Biochemist: The target is bacteriophage Gp15 protein from Bacillota.

Target sequence: MEKITVDKDVFDFLKYVYFKSLSNCYEAASRRAYLDMCRTIRFNKKNGDETRKKVNILIEKEIKALIKTEVDSQAEYDAWHFELCRQIKQLYDDQNIDFYMGQSQKWVNMTMKYLYIIGETDLTGIFEFLHVPLDNYIFNAVEKELGIKKPKILWSRMTDYDKDYITYQRQIRNRIDLEPLRWEFMFWLKEIEDQKNKIEA

Starting nanobody: DVQLVESGGGLVQAGGSLRLSCAASGFTSGDDIFYWGRQAPGKGREWVSGILWGGDNTAYASSVKGRFTISRDNAKNTLYLQMNNLKPEDTALYYCAKVNIFAGEVGYWGQGTQVTVSS

Predicted complex (target, then binder):
């Protein structure tokens, strides 16, 4: 079986399949990111559609503002990230829908990852500061590759941003020598190469 | 250890139908995109249809929309392409491909199955 580089026009088609609409890349990214965590929300028969729409608008506004700001430290990005996650949680709290900082981080971090994949947003000024989107697959990969024990709390139920979330992100950052989001992409490339080597042996 | 094996090609009269299969072995995830491409003699490759393995997202090239239907059976790790109302211009080597969008532009590709549509 031959591995190939996908032509650019095929890759653009694949982005369309994955995101459905790219007329607004921020909306496309945040809508897709919501699907990565929405099953963890307990709505208790409450309607979340209007809140979801408000969050998409908030995420777009805050990321656009962030890109205009010349962020010059990890601490500055982390403070921005915390505040956005808190505001997302507040929008759900206002509707009496239980929502956690762990769900907020997944939505924000996956939005950044999808913006990078779509390739229509200039992330070069902040790319080094972006977080790894946390979930069970990432917990397993981090333990295997970096030797950092999995948190005992479910990623979707993380509540203490400082103790649970940002401490874990810093442990990852201290153990790698490239941007955390790039490390995550290289993890997938390593897995593909490992599968190829097994076939050839 | 990803392998893709296409089957179901053949010779068919214009207006006829064929169903292509692509049997996948090895690791798959819900973030994988499987797609059918084709290459006619003396022409470049073109994409035909794609499907997100972990969802209902599909897309079709304008030349096949309404005539071709992509589908999957996750339990059998098999991708299908139902081709109806075939035209001579559909004559090509049809191949399936697996791409994980997070792995960048790296993908896997089958050997292909020939479809020939006579007038």

The structures, and every verdict on whether binding rises, falls or holds, are computed rather than measured.

Numbering each chain sequentially, what do the nanobody mutations Tyr35Ile and Leu52Phe do?

Structural biologist: This mutant is expected to be a weaker binder than the start, our baseline. Tyr35 rests against target Val10, Phe13 and Leu14, and Leu52 against target Tyr18. Isoleucine may cover that hydrophobic patch less well than tyrosine, but the mutant cannot be placed reliably, and either mutation could be responsible.

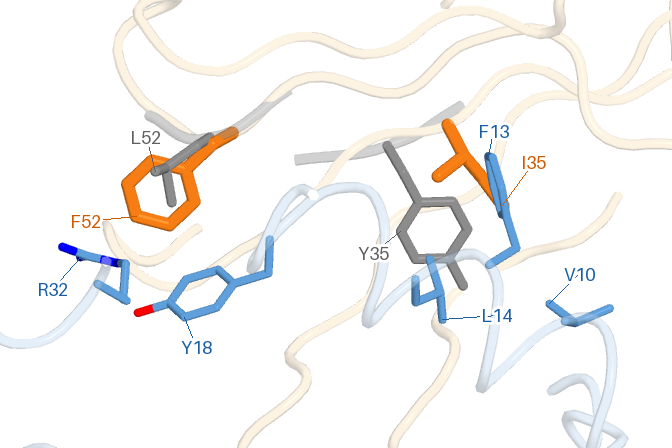
Tyr35Ile and Leu52Phe near target Phe13, Leu14 and Tyr18, with old side chains gray, new ones orange and target residues blue. Here and below, any dashes link polar atoms that lie close in one sampled model; the discussion ignores those that don't recur across predictions.

Biochemist: What about Ile101Phe with Ala103Ile, in CDR3?

Structural biologist: Predicted binding is about the same, so the baseline stays. Phe101 keeps isoleucine's contacts with target Phe11, Lys15, Tyr18 and Ile117, adding Leu14 and Phe19. Ile103 settles against target Leu189, which alanine only grazed. More hydrophobic contact brings no evident benefit here.

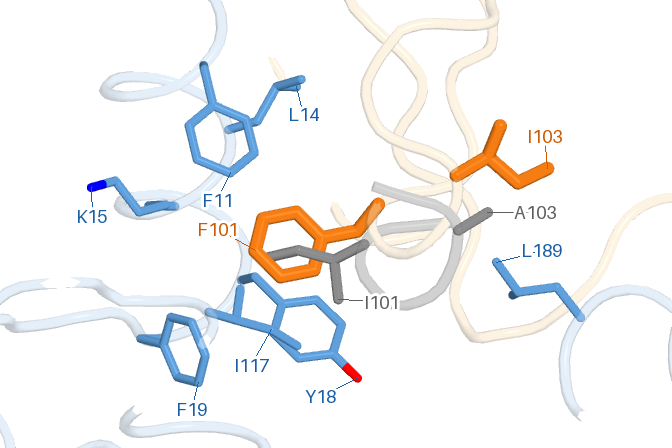
Ile101Phe and Ala103Ile with target Phe11, Tyr18, Phe19 and Leu189.

Biochemist: And Tyr35Gly with Phe102Glu?

Structural biologist: A weaker binder is expected, with no dependable pose. Baseline Phe102 sits among target Lys113, Tyr114, Ile117, Phe185 and Trp188. A charge probably suits those largely hydrophobic surroundings poorly, while glycine also removes Tyr35's packing ring.

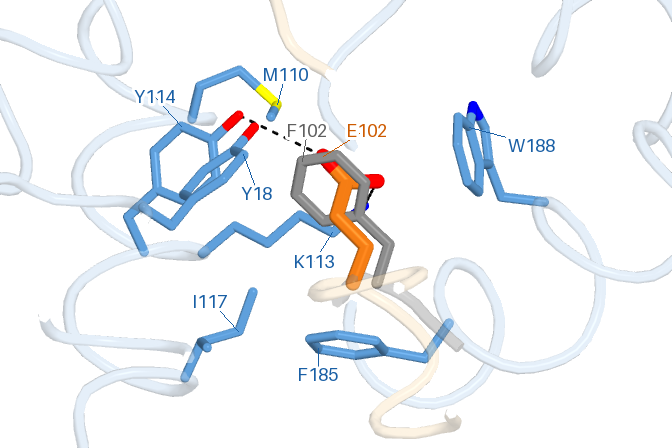
Phe102Glu among target Lys113, Tyr114, Ile117 and Trp188.

Biochemist: How does Ile33Ala with Gly107Val fare?

Structural biologist: It is expected to be a far weaker binder. Ile33 in CDR1 lies against target Leu14, Val17 and Tyr18, while Gly107 in CDR3 forms a backbone hydrogen bond with target Ile4. Alanine may leave a gap against the helix, though the new arrangement is uncertain.

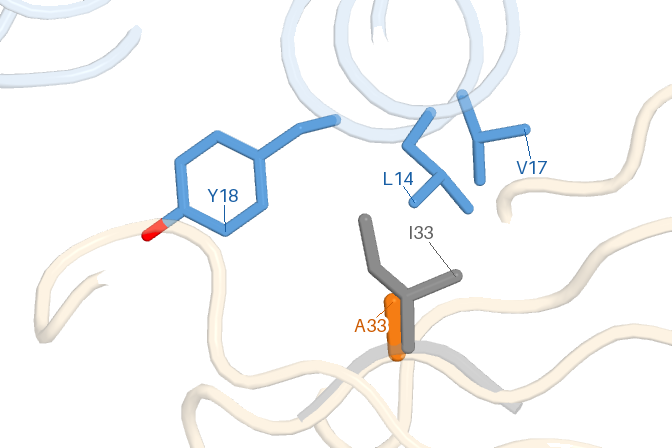
Ile33Ala, overlaid on the earlier pose, beside target Leu14, Val17 and Tyr18.

Biochemist: What happens with Asn57Phe and Tyr108Glu?

Structural biologist: The prediction is a weaker binder, without a clear placement. Asn57 in CDR2 hydrogen-bonds to the backbone of target Val17 and Tyr18, which a phenylalanine side chain cannot do. Tyr108 only brushes the target, but its replacement may contribute too.

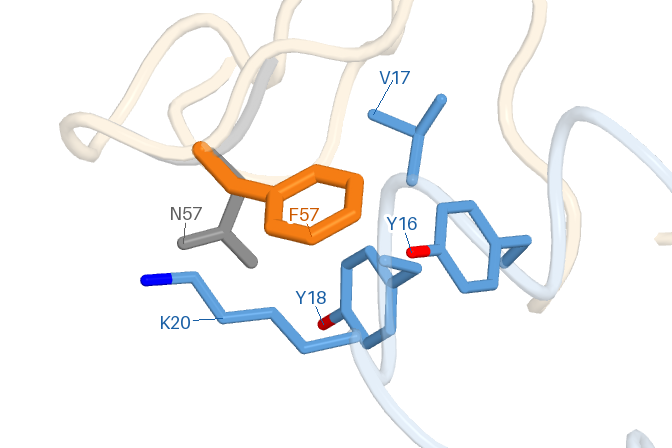
Asn57Phe, overlaid on the earlier pose, near target Val17, Tyr18 and Lys20.

Biochemist: And Ala59Leu with Gly107Ala?

Structural biologist: This too is expected to be a weaker binder. Ala59 fits against target Phe13 and Tyr16, where leucine might be crowded, and alanine at 107 might disturb the backbone bond to target Ile4. Without a trustworthy pose, both are guesses.

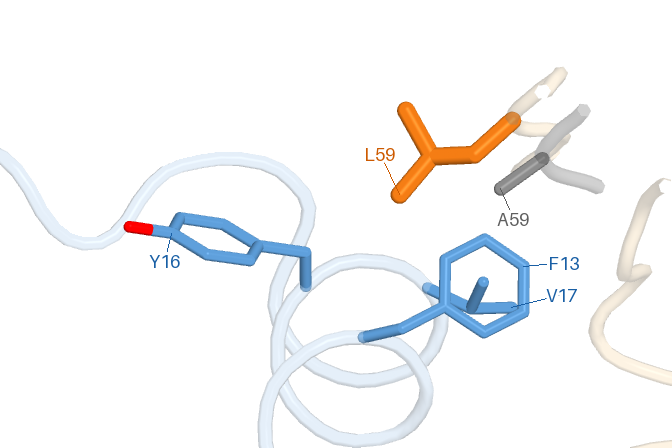
Ala59Leu beside target Phe13, Tyr16 and Val17.

Biochemist: What about Val106Ile with Tyr108Trp?

Structural biologist: That mutant is expected to be a stronger binder and becomes the baseline. Glancing contacts turn into packing: Ile106 against target Lys3, and Trp108 against target Met1, Glu2, Lys3 and Ile192. Phe102 also gains target Met110. The larger side chains plausibly fill spare room, though neither can take sole credit.

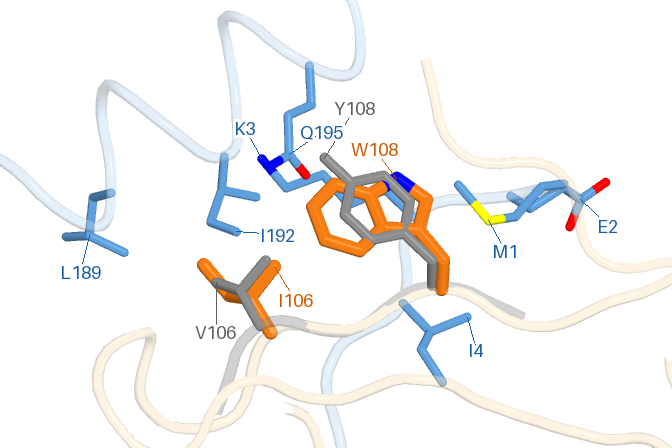
Val106Ile and Tyr108Trp with target Met1, Glu2, Lys3 and Ile192.

Biochemist: From there, what do Ile33Trp and Asn100His do?

Structural biologist: They are expected to give a much weaker binder, with an unresolved pose. Tryptophan may be too bulky for Ile33's place against target Leu14, Val17 and Tyr18, and histidine may upset Asn100's packing against target Trp188.

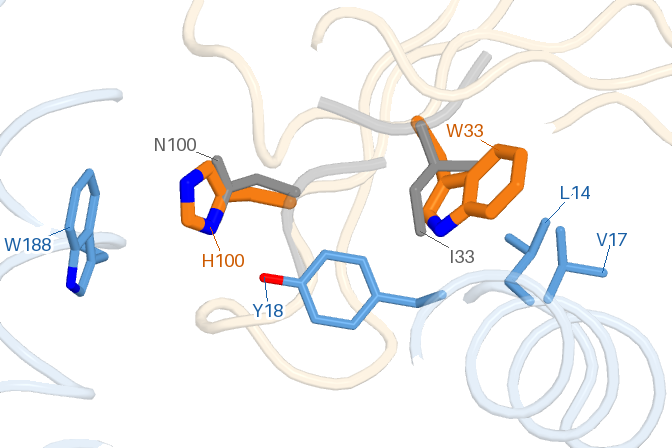
Ile33Trp and Asn100His with target Leu14, Val17, Tyr18 and Trp188.

Biochemist: And Ile33Met with Gly107Ile?

Structural biologist: A weaker binder is predicted. Met33 keeps isoleucine's partners, but Ile107 loses the backbone bond to target Ile4 and merely skims target Glu2. Binder Asp31 and Tyr35 also stop packing against target Tyr18 and Leu14, respectively, suggesting that CDR1 sits less snugly.

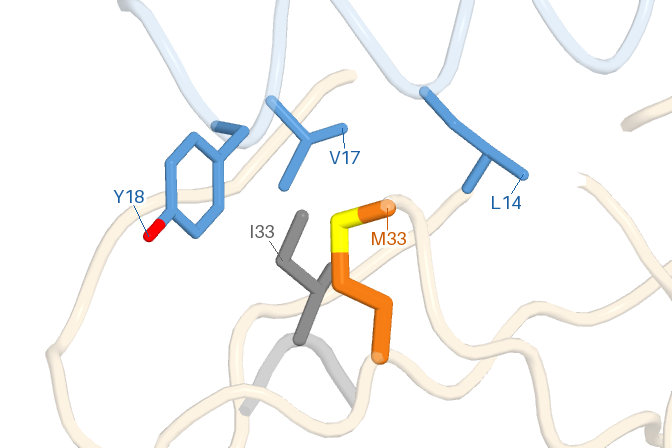
Ile33Met against target Leu14, Val17 and Tyr18.

Biochemist: How about Ile33Val with Gly104Asp?

Structural biologist: It is expected to be a weaker binder. Valine retains the same partners, and residue 104 stays peripheral. Despite some gains, including a salt bridge from binder Arg45 to target Glu2, Tyr35 loses target Leu14, and Asp31 trades its packing and side-chain hydrogen bond with target Tyr18 for a backbone bond. Those losses may outweigh the gains.

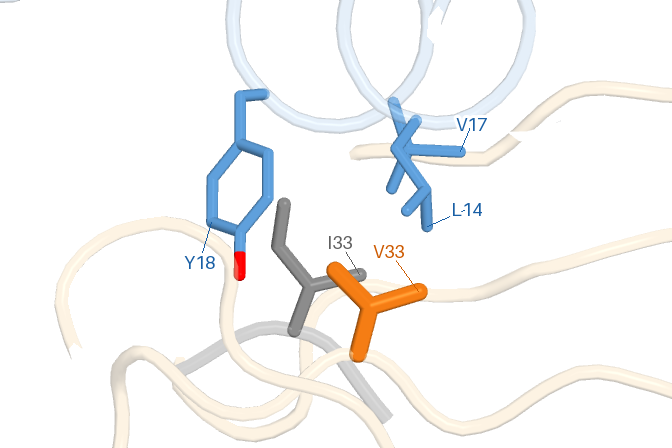
Ile33Val beside target Leu14, Val17 and Tyr18.

Biochemist: What comes of Gly104Pro with Glu105Gly?

Structural biologist: A stronger binder is expected, and both mutations join the baseline. Pro104 presses against target Phe11, which glycine hardly reached. Gly105 gives up glutamate's packing and its backbone bond to target Val6, while Val99 gains contact with that valine. Phe102 and Ile106 lose target Met110 and Lys3, respectively. The contacts alone don't explain the improvement; perhaps proline followed by glycine favors a useful turn.

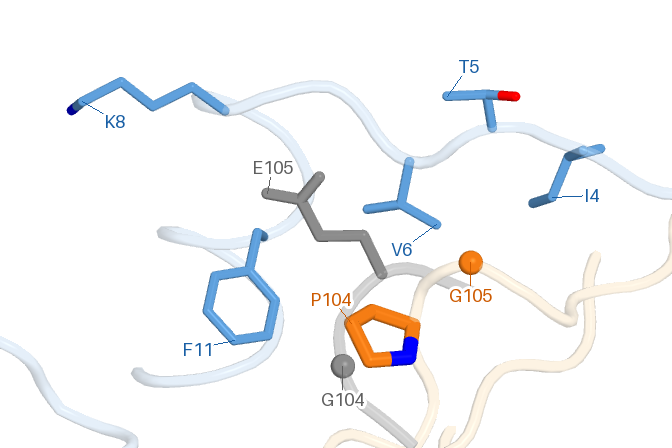
Gly104Pro and Glu105Gly near target Ile4, Val6 and Phe11.

Biochemist: And Asp31Val with Asn57Lys?

Structural biologist: This is expected to be a far weaker binder, with no reliable pose. Valine cannot make Asp31's salt bridge to target Arg32 or its hydrogen bond to target Tyr18. Lysine is probably too long to reproduce Asn57's bonds, and could be repelled by target Lys20.

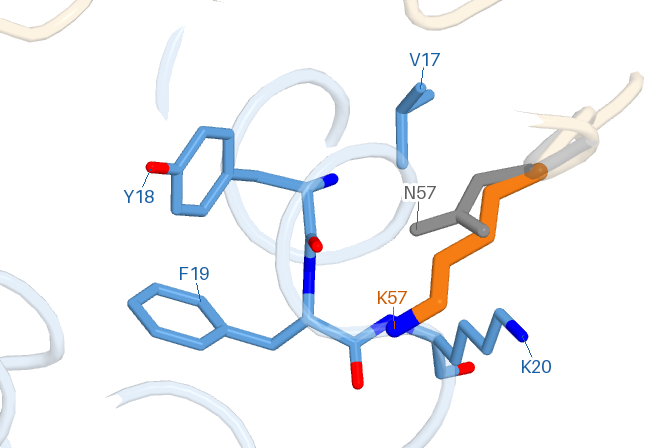
Asn57Lys, overlaid on the earlier pose, with target Val17, Tyr18 and Lys20.

Biochemist: What about Asn57Trp with Gly107His?

Structural biologist: Again, a much weaker binder is predicted. Tryptophan probably cannot match asparagine's compact bonding to the target backbone, and histidine may disturb Gly107's pairing with target Ile4. The structure is too uncertain to confirm either.

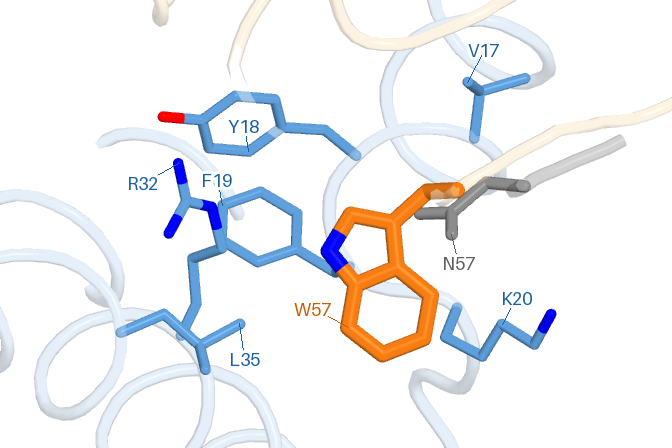
Asn57Trp near target Val17, Tyr18, Lys20 and Arg32.

Biochemist: How does Ile106Val with Gly107Ile compare?

Structural biologist: It is expected to be a stronger binder and becomes the baseline. Ile106 had no steady partner, whereas Val106 meets target Ile192 and Glu193. Residue 107 switches its backbone bond from target Ile4 to Lys196, and binder Ala103 and Trp108 gain target Ile192. Several contacts near the target's N-terminus disappear, so CDR3 seems to shift toward the C-terminal helix. Gly107Ile fared worse alongside Ile33Met, so its effect may depend on the accompanying residues.

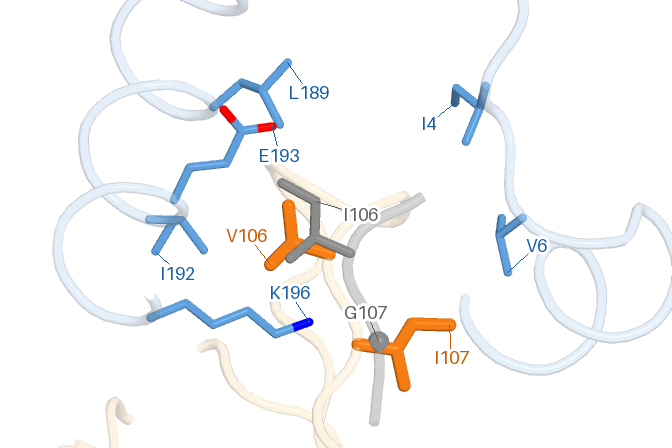
Ile106Val and Gly107Ile with target Ile4, Ile192, Glu193 and Lys196.

Biochemist: And Ile51Gly with Asn57Trp?

Structural biologist: The expectation is a far weaker binder, with no settled pose. Asn57's bonds to target Val17 and Tyr18 are presumably lost. Ile51 scarcely reaches target Val17, but glycine there could loosen CDR2.

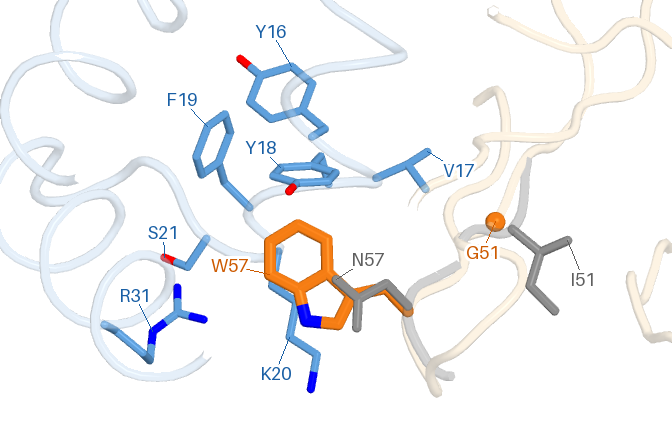
Ile51Gly and Asn57Trp, overlaid on the earlier pose, near target Val17, Tyr18 and Lys20.

Biochemist: What do Ala103Tyr and Val106Ile do?

Structural biologist: They are expected to make a weaker binder. Tyr103 keeps target Leu189 and Ile192, adds Phe185 and Trp188, and hydrogen-bonds to Phe185's backbone. However, residue 106 exchanges target Ile192 and Glu193 for Leu189, Ile107 loses its bond to target Lys196, and Phe102 swaps target Met110 for Phe185. The added bulk may displace the loop.

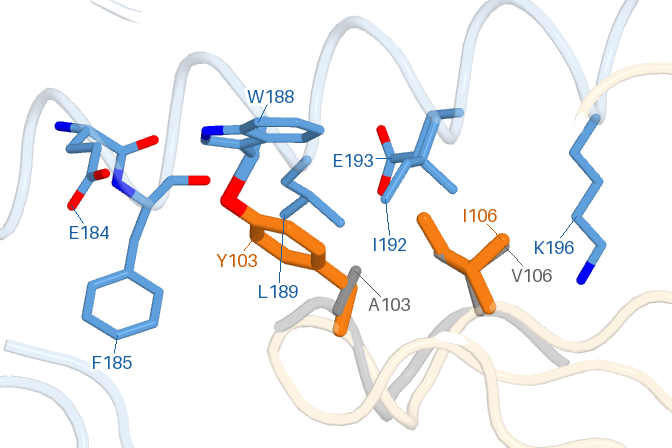
Ala103Tyr and Val106Ile among target Phe185, Leu189, Ile192 and Lys196.

Biochemist: Which design ranks best overall?

Structural biologist: The one carrying Gly104Pro, Glu105Gly, Gly107Ile and Tyr108Trp, with residue 106 back to valine. It is expected to be a far stronger binder than the start, and its interface is confidently modelled.

Its sequence: DVQLVESGGGLVQAGGSLRLSCAASGFTSGDDIFYWGRQAPGKGREWVSGILWGGDNTAYASSVKGRFTISRDNAKNTLYLQMNNLKPEDTALYYCAKVNIFAPGVIWWGQGTQVTVSS

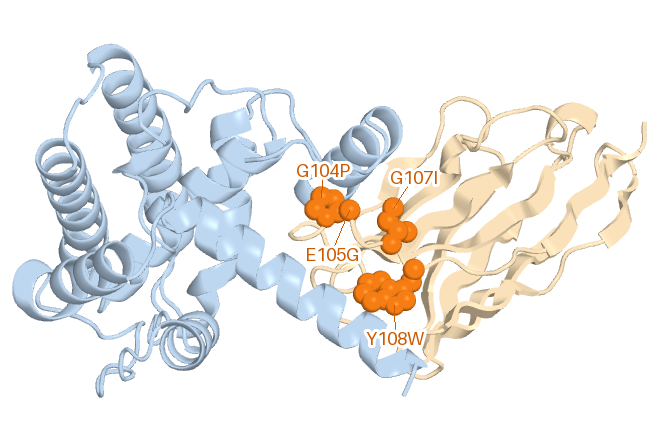
The final complex, with the target pale blue, the binder pale orange and side chains that differ from the start as orange spheres.

Biochemist: So what does this target want from a binder?

Structural biologist: The predictions favor hydrophobic cover for target Phe13, Leu14, Val17 and Tyr18, supplied by binder Ile33, Tyr35, Trp47, Leu52, Ala59, Val99 and Ile101. Short polar side chains flank that patch: Asp31 pairs with target Arg32, and Asn57 bonds to the target backbone.

In CDR3, they favor aromatic Phe102 against target Tyr114 and Ile117, and Pro104, followed by glycine, against target Phe11. Compact Ala103 and Val106 join the larger Trp108 around target Ile192, while Ile107's backbone bonds to target Lys196.

They disfavor resizing binder Ile33, stripping Tyr35's ring, charging position 102, putting long or aromatic residues at 57, and enlarging 103 and 106 together. Because the mutations came in pairs, each single-position preference remains an inference.